# A review of minibinder swaps against the Maricaulis molybdopterin synthase sulfur carrier subunit

The target was the molybdopterin synthase sulfur carrier subunit from Maricaulis.

Target sequence: MALTIRYFAALRDRMGTAESVVDHMPGINGGGLAEWLIARDPAAEALAHPSVRLIINDEIAPRSQALQDGDTIAFCPPFSGG

Starting binder: SPEARLMAFIREAISFVRELKKLIEKKGREEPRLYKLAAKLVEEYEKYIANGKSKKHLEPVLKALREFLKYYNK

Folding the sequences together gives this model.
């Protein structure tokens, strides 16, 4: 049972990697995943910012969306003009 | 210059959506809206490059970029 986590753009630089694979987290949502990562690596604190976008299985998703075994989750910074 | 900043932003967006497309490719089912918008932006950018970076071909890139950003930041 695994989740594939991707970090894009400045979050990739912050995390020091483009990807993480996390096992055995049934019953969590995207917000819970972010908290779990922060507990293990303080660099992940950036993932908690409300402007950070979550993409779950190819769609923009709220942090309240439950994660399923095999999901791909991307944490992405906002894109804003100016 | 404002033009240089815009072009740099477009290139950054293209790099991001190319990577995003790789994440969501090969689902084998109905295209997600995020994928569709990202693919359109890349397509228009490639046309812009292929047509000598003419200002006429830049407008569809800007439109596709605005639509992607609207959805992405909703």
């Amino acid at each position: 049972m695994a989740l594939t986590i991707r970090y894009f753009a400045a979050l990739r630089d912050r995390m020091g990697t483009a990807e993480s694979v996390v096992d055995h987290m049934p019953g969590i949502n995207g917000g819970g995943l972010a908290e779990w990562l922060i507990a293990r690596d303080p660099a992940a604190e950036a993932l908690a910012h409300p402007s950070v976008r979550l993409i779950i299985n190819d769609e923009i998703a709220p942090r309240s969306q439950a994660l399923q075994d095999g999901d791909t989750i991307a944490f992405c910074p906002p894109f804003s003009g100016g | 210059s404002p033009e240089a900043r815009l072009m740099a932003f477009i290139r950054e967006a293209i790099s991001f959506v190319r990577e995003l497309k790789k994440l969501i490719e090969k689902k084998g089912r109905e295209e997600p809206r995020l994928y569709k918008l990202a693919a359109k932006l890349v397509e228009e950018y490639e046309k812009y490059i292929a047509n000598g970076k003419s200002k006429k071909h830049l407008e569809p890139v800007l439109k596709a970029l605005r639509e992607f950003l609207k959805y992405y930041n909703k």

All structures and changes in binding were computed, not measured.

## Round 1: Tyr71 to Ser

Tyr71, in the binder's third helix, hydrogen-bonded to target Glu59 and rested against target Ile60. Carrying Ser there, the binder was predicted to underperform the start, which remained the working design. The variant could not be placed reliably on the target. Serine was probably too small to cover Ile60.

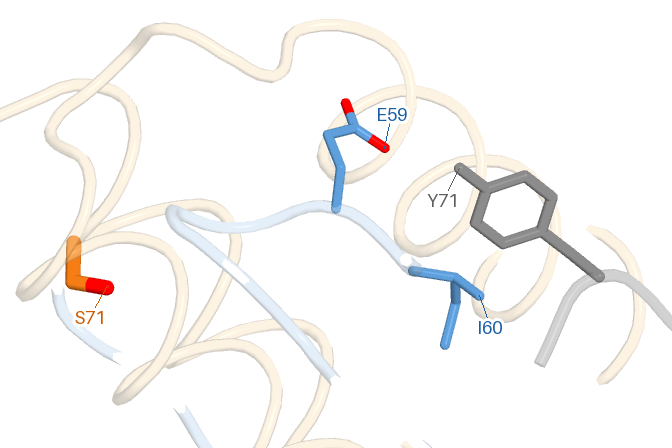
Tyr71 to Ser, overlaid on the earlier pose, with the old side chain gray, the new one orange and target Glu59 and Ile60 blue. The close-ups each come from a single predicted structure, whose polar contacts are dashed; the text follows the consensus of the predictions, so the two can differ.

## Round 2: Leu34 to Arg and Asn73 to Val

Leu34, in the second helix, lay against target Ile55 and Asp58, while Asn73, in the third, hydrogen-bonded to the backbone of target Phe79. With both swaps, the predicted hold loosened, and neither was kept. No dependable pose emerged. Losing either a hydrophobic contact or a hydrogen bond could have been responsible.

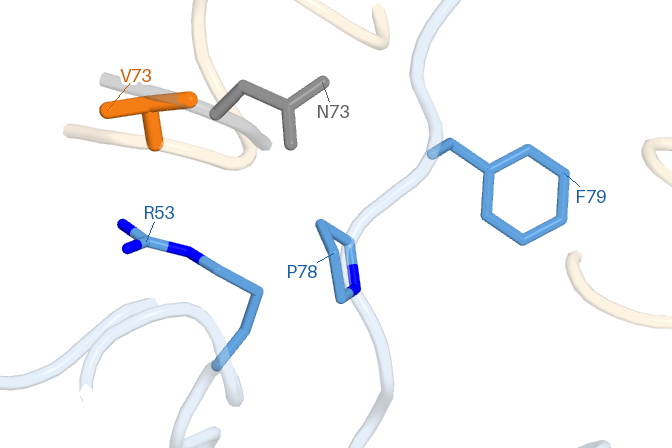
Asn73 to Val, overlaid on the earlier pose, with target Arg53, Pro78 and Phe79.

## Round 3: Ala13 to Val and Tyr72 to Ile

Ala13, in the first helix, grazed target Phe79. Tyr72, in the third, sat among target Arg53, Ile60, Cys76, Pro78 and Phe79, with hydrogen bonds to Arg53 and Pro77. The altered binder was expected to bind less readily and was dropped. Its placement was uncertain. Removing the well-connected tyrosine seemed the likelier cause, though this round did not separate the swaps.

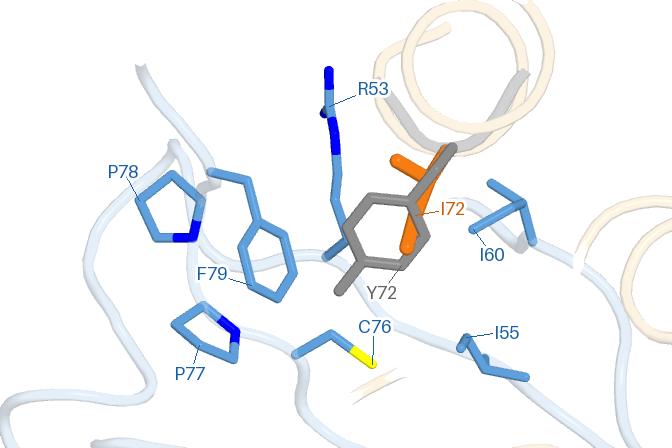
Tyr72 to Ile among target residues including Arg53, Ile60, Cys76 and Phe79.

## Round 4: Lys27 to Arg

Lys27, late in the first helix, only brushed target Asp58. Of the two designs, the better predicted binder was by far the variant, which became the working design. Arg27 formed a salt bridge with Asp58, despite the like charge of nearby target Arg6. Binder Arg29 and Leu34 gained hydrogen bonds to target Asn57 and Glu59, respectively. Arginine's longer reach and broad charged group probably suited the carboxylate.

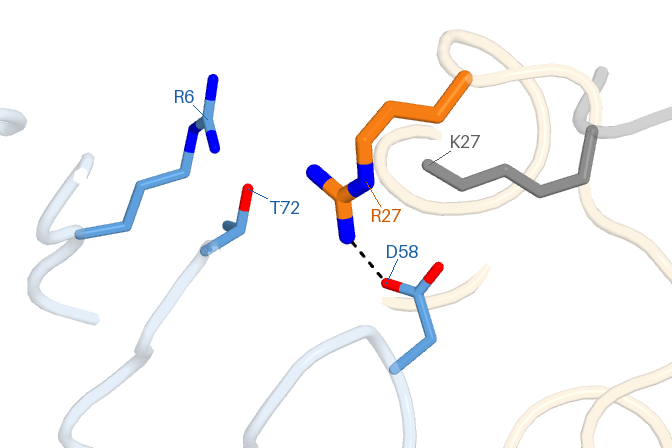
Lys27 to Arg, with the old binder overlaid on the new pose, beside target Arg6, Asp58 and Thr72.

## Round 5: Ala13 to Val

Ala13 now rested against target Phe79. With valine as its only new swap, the binder outperformed the working design in predicted binding and replaced it. Val13 kept the contact, while binder Phe16, Leu20 and Leu34 picked up packing against target Pro77, Ile55 and Glu59, respectively. The extra methyl groups may have filled space beside the Phe79 ring.

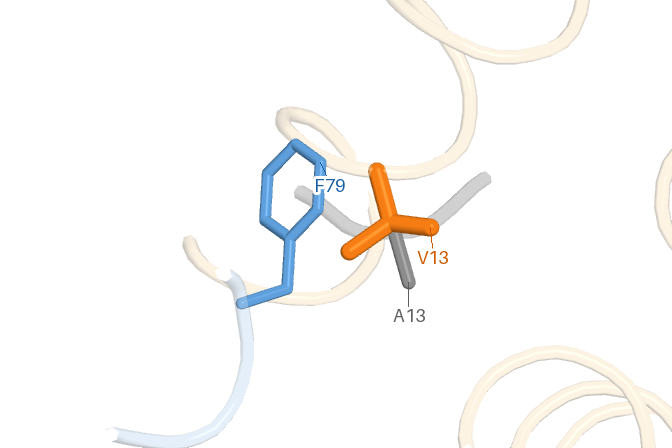
Ala13 to Val beside target Phe79.

## Round 6: Leu23 to Val and Pro32 to Thr

Leu23, in the first helix, touched target Arg6 and Phe8, and Pro32, in the following loop, skimmed target Asp58 and Glu59. With both swaps, the modelled hold tightened, and both were carried forward. Val23 kept the same partners, Thr32 settled against the two acidic residues, and binder Tyr71 gained a hydrogen bond to the backbone of target Ile60. Replacing rigid proline may have let the loop fit closer, but neither swap was tested alone.

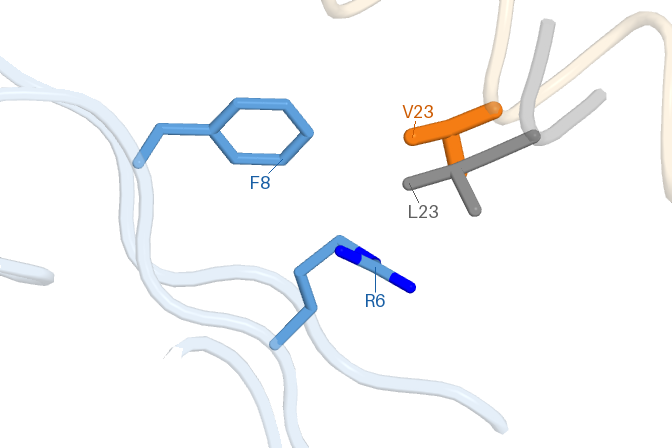
Leu23 to Val beside target Arg6 and Phe8.

## Round 7: Tyr72 to Phe

Tyr72 nestled among target Arg53, Ile60, Cys76 and Phe79 and hydrogen-bonded to the Pro77 backbone. With phenylalanine, the binder was predicted to bind less readily, so tyrosine stayed. The ring kept its neighbours but lost the hydrogen bond, and some first-helix contacts lapsed. The hydroxyl probably helped position the binder.

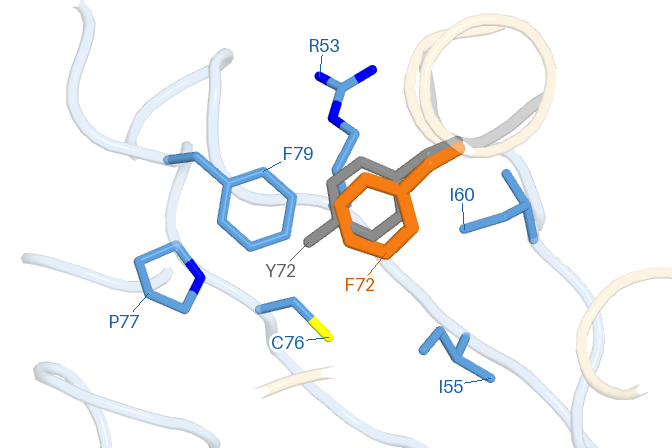
Tyr72 to Phe among target Arg53, Ile55, Ile60, Cys76, Pro77 and Phe79.

## Round 8: Phe9 to Leu and Leu69 to Tyr

Phe9, in the first helix, leaned on target Phe79, which Leu69, in the third, scarcely reached. Between the variant and the working design, the prediction favored the working design. Both new side chains met Phe79, and Tyr69 bonded to the backbone of target Ser80. However, binder Leu34 and Asn73 lost their hydrogen bonds, perhaps because the binder shifted.

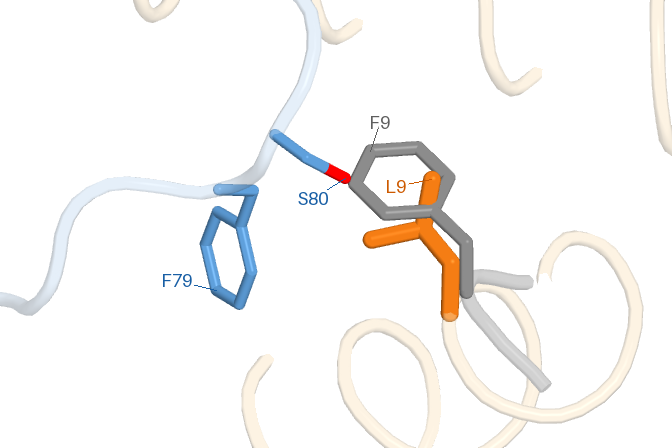
Phe9 to Leu beside target Phe79 and Ser80.

## Round 9: Leu20 to Met and Arg33 to Tyr

Leu20, in the first helix, contacted target Phe8 and Ile55, while Arg33, in the second, bonded through its backbone to target Glu59. The variant roughly matched the working design in predicted binding and was not adopted. Met20 kept only Phe8. Tyr33 preserved the backbone bond, which presumably depended little on the side chain.

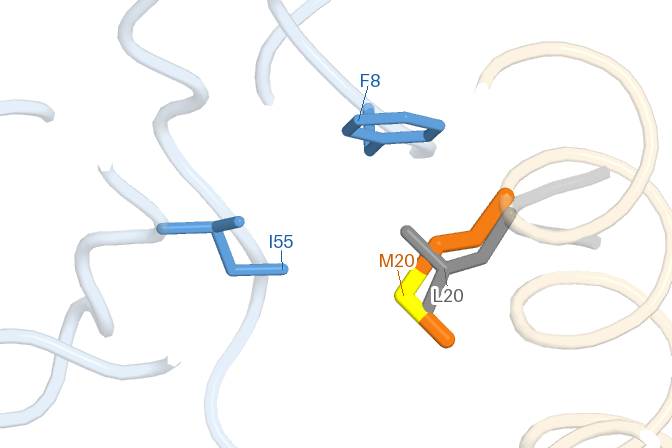
Leu20 to Met beside target Phe8 and Ile55.

## Round 10: Arg29 to Pro

Arg29, in the loop, formed a salt bridge with target Asp58 and a hydrogen bond with the backbone of target Asn57. With proline present, the computed hold loosened, so arginine stayed. Pro29 made no lasting target contact, probably because it offered neither charge nor a hydrogen-bond donor.

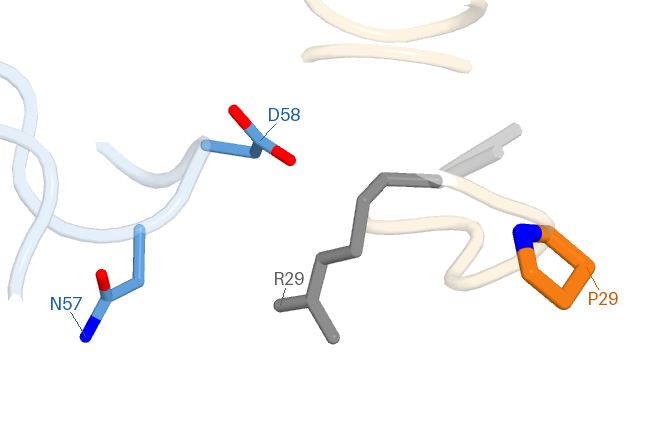
Arg29 to Pro beside target Asn57 and Asp58.

## Round 11: Arg29 to Val

Valine next replaced the same arginine, the partner of target Asn57 and Asp58. This binder was expected to bind less readily and was set aside. Val29 only grazed Asp58, suggesting that lost polar contacts mattered here, beyond any backbone strain from proline.

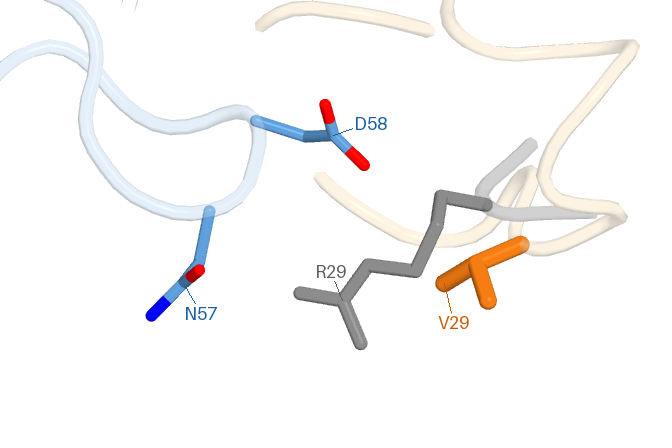
Arg29 to Val beside target Asn57 and Asp58.

## Round 12: Leu34 to Gln and Leu69 to Phe

Leu34 lay across target Ile55, Asp58 and Glu59, its backbone bonded to Glu59, while Leu69 brushed target Phe79. Of the two designs, the working design remained much the better predicted binder. Gln34 retained only Ile55, Phe69 met Phe79, and binder Tyr71 and Asn73 lost hydrogen bonds to the target backbone. Polar glutamine may have fitted leucine's site poorly, although added bulk at position 69 could also have contributed.

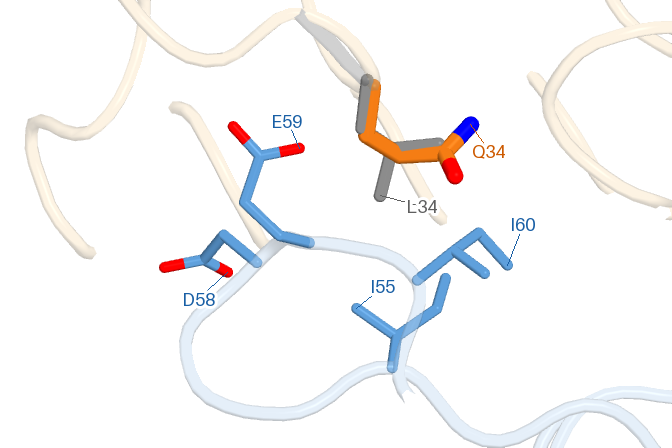
Leu34 to Gln among target Ile55, Asp58, Glu59 and Ile60.

## Round 13: Lys26 to Ala and Glu30 to Lys

Neither Lys26, in the first helix, nor Glu30, in the loop, consistently touched the target. Carrying both swaps, the binder about equalled the working design in predicted binding, and neither was kept. The new residues also stayed clear of the target, which probably explained the tolerance.

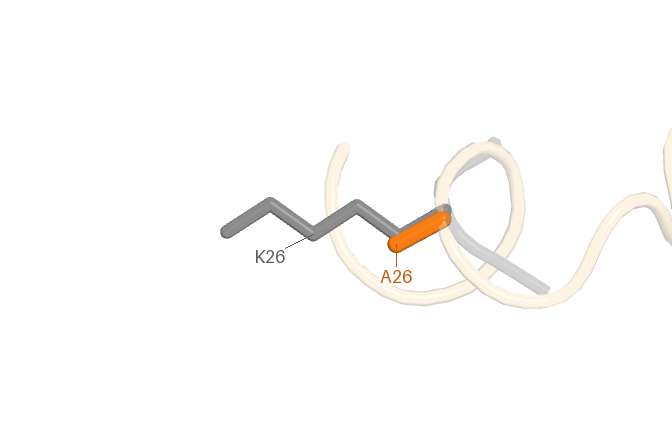
Lys26 to Ala, with no target residue near enough to draw.

## Round 14: Arg29 to Asn and Thr32 to Lys

Arg29 engaged target Asn57 and Asp58, and Thr32 rested on target Asp58 and Glu59. With both replaced, the predicted hold stayed about the same, and the working design stood. Asn29 hydrogen-bonded to Asp58, while Lys32 made only glancing contacts. A neutral donor apparently could stand in for the salt bridge, at least in this pairing.

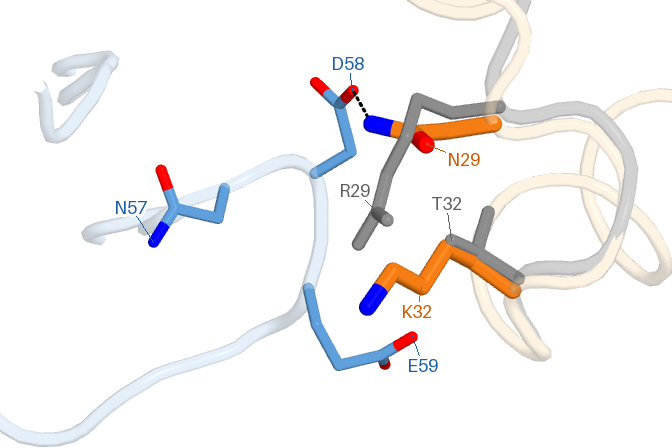
Arg29 to Asn and Thr32 to Lys beside target Asn57, Asp58 and Glu59.

## Round 15: Tyr72 to Ser

Serine replaced the tyrosine that spanned target Arg53, Ile60, Cys76, Pro77 and Phe79. The binder was predicted to bind far less readily and was dropped. Ser72 touched only Ile60, and binder Phe16, Leu20 and Asn73 also lost contacts. A hydroxyl without the ring presumably could neither fill the site nor reach Pro77.

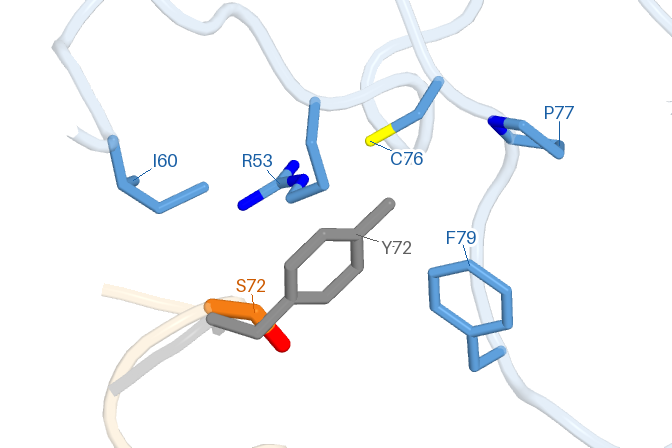
Tyr72 to Ser among target Arg53, Ile60, Cys76, Pro77 and Phe79.

## Round 16: Val23 to Lys

Val23 sat against target Arg6 and Phe8. Neither design was clearly the better predicted binder, so valine stayed. Lys23 lost Phe8 and brought a positive charge near Arg6, while the backbone of binder Lys74 gained a bond to target Arg53. The contacts did not clearly explain this tolerance.

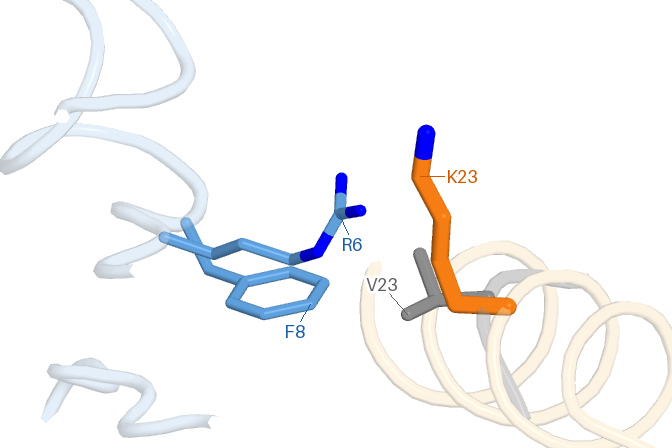
Val23 to Lys beside target Arg6 and Phe8.

## Round 17: Phe9 to Met and Leu69 to Met

Phe9 pressed against target Phe79, which Leu69 touched lightly. The double methionine variant roughly matched the working design in computed binding and was not taken up. Met9 merely skimmed target Ser80 and Gly81, while Met69 closed on Phe79, possibly compensating.

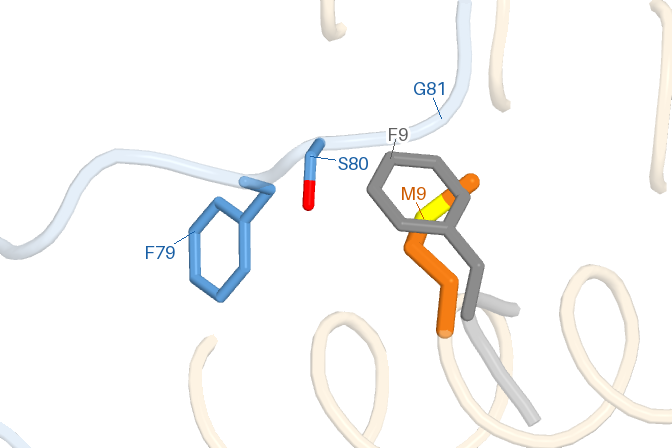
Phe9 to Met beside target Phe79, Ser80 and Gly81.

## Round 18: Tyr72 to Asp

Tyr72 filled the site lined by target Arg53, Ile60, Cys76, Pro77 and Phe79. With aspartate there, the predicted hold loosened sharply, and the swap was discarded. No trustworthy pose was found. A short, charged side chain probably suited this largely nonpolar site poorly, despite Arg53.

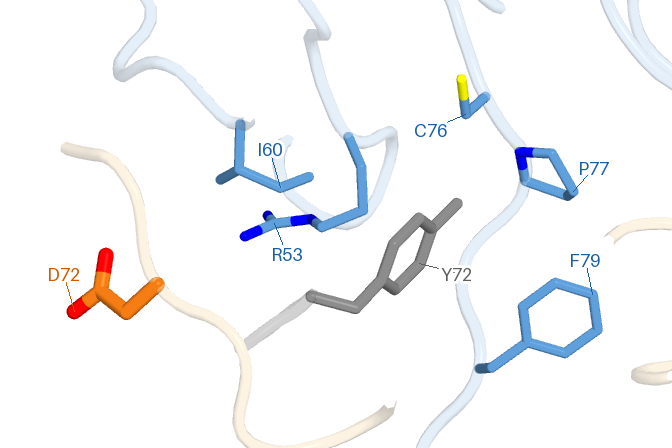
Tyr72 to Asp, overlaid on the earlier pose, with target Arg53, Ile60, Cys76, Pro77 and Phe79.

## Round 19: Tyr71 to Leu

Tyr71 covered target Ile60 and hydrogen-bonded to its backbone and to target Glu59. With leucine, the binder was expected to bind about as before, and tyrosine stayed. Leu71 lost both bonds and only grazed Ile60, so the contacts left the result unexplained. Bulk may have distinguished leucine from serine, though serine was tried in an earlier design.

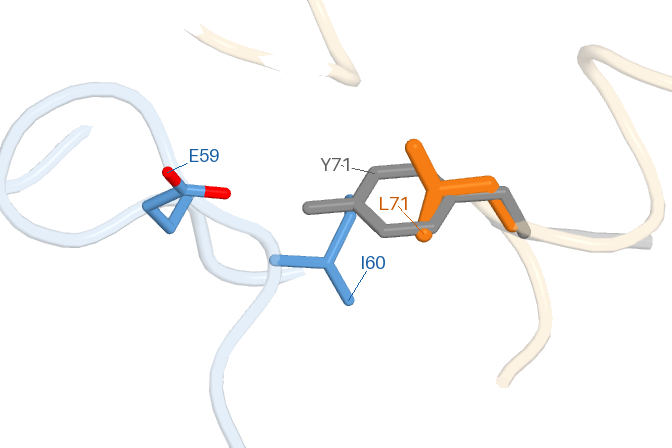
Tyr71 to Leu beside target Glu59 and Ile60.

## The resulting design: Ala13 to Val, Leu23 to Val, Lys27 to Arg and Pro32 to Thr

The best design overall came from round 6 and was predicted to bind far better than the start, with a confidently modelled interface.

Final binder: SPEARLMAFIREVISFVRELKKVIEKRGREETRLYKLAAKLVEEYEKYIANGKSKKHLEPVLKALREFLKYYNK

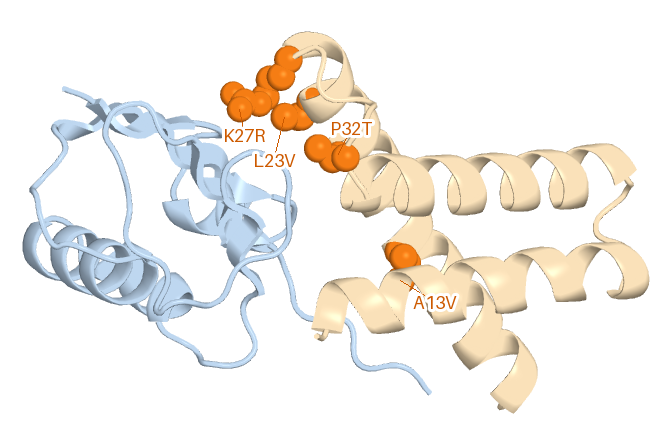
The whole final complex, with the target pale blue, the binder pale orange and side chains differing from the start as orange spheres.

## What the predictions favored

The clearest preference was for tyrosine at binder position 72, with its ring among target Arg53, Ile60, Cys76 and Phe79 and its hydroxyl bonded to the Pro77 backbone. Beside target Phe79, valine was favored over alanine at position 13. Binder Phe16 also covered this hydrophobic patch, and binder Glu19 paired with target Arg12, but neither was varied.

Around target Asp58, the predictions favored arginine at binder position 27 and a hydrogen-bond donor at 29. Leucine at 34, and valine at 23 together with threonine at 32, had support only from paired swaps. Binder positions 20, 23, 26, 30, 32 and 33 tolerated changes, 71 accepted leucine, and 9 and 69 jointly accepted methionine.

The predictions argued against small or acidic residues at 72, proline or valine at 29, and serine at 71. More tentatively, they disfavored polar residues at 34 and aromatic rings at 69.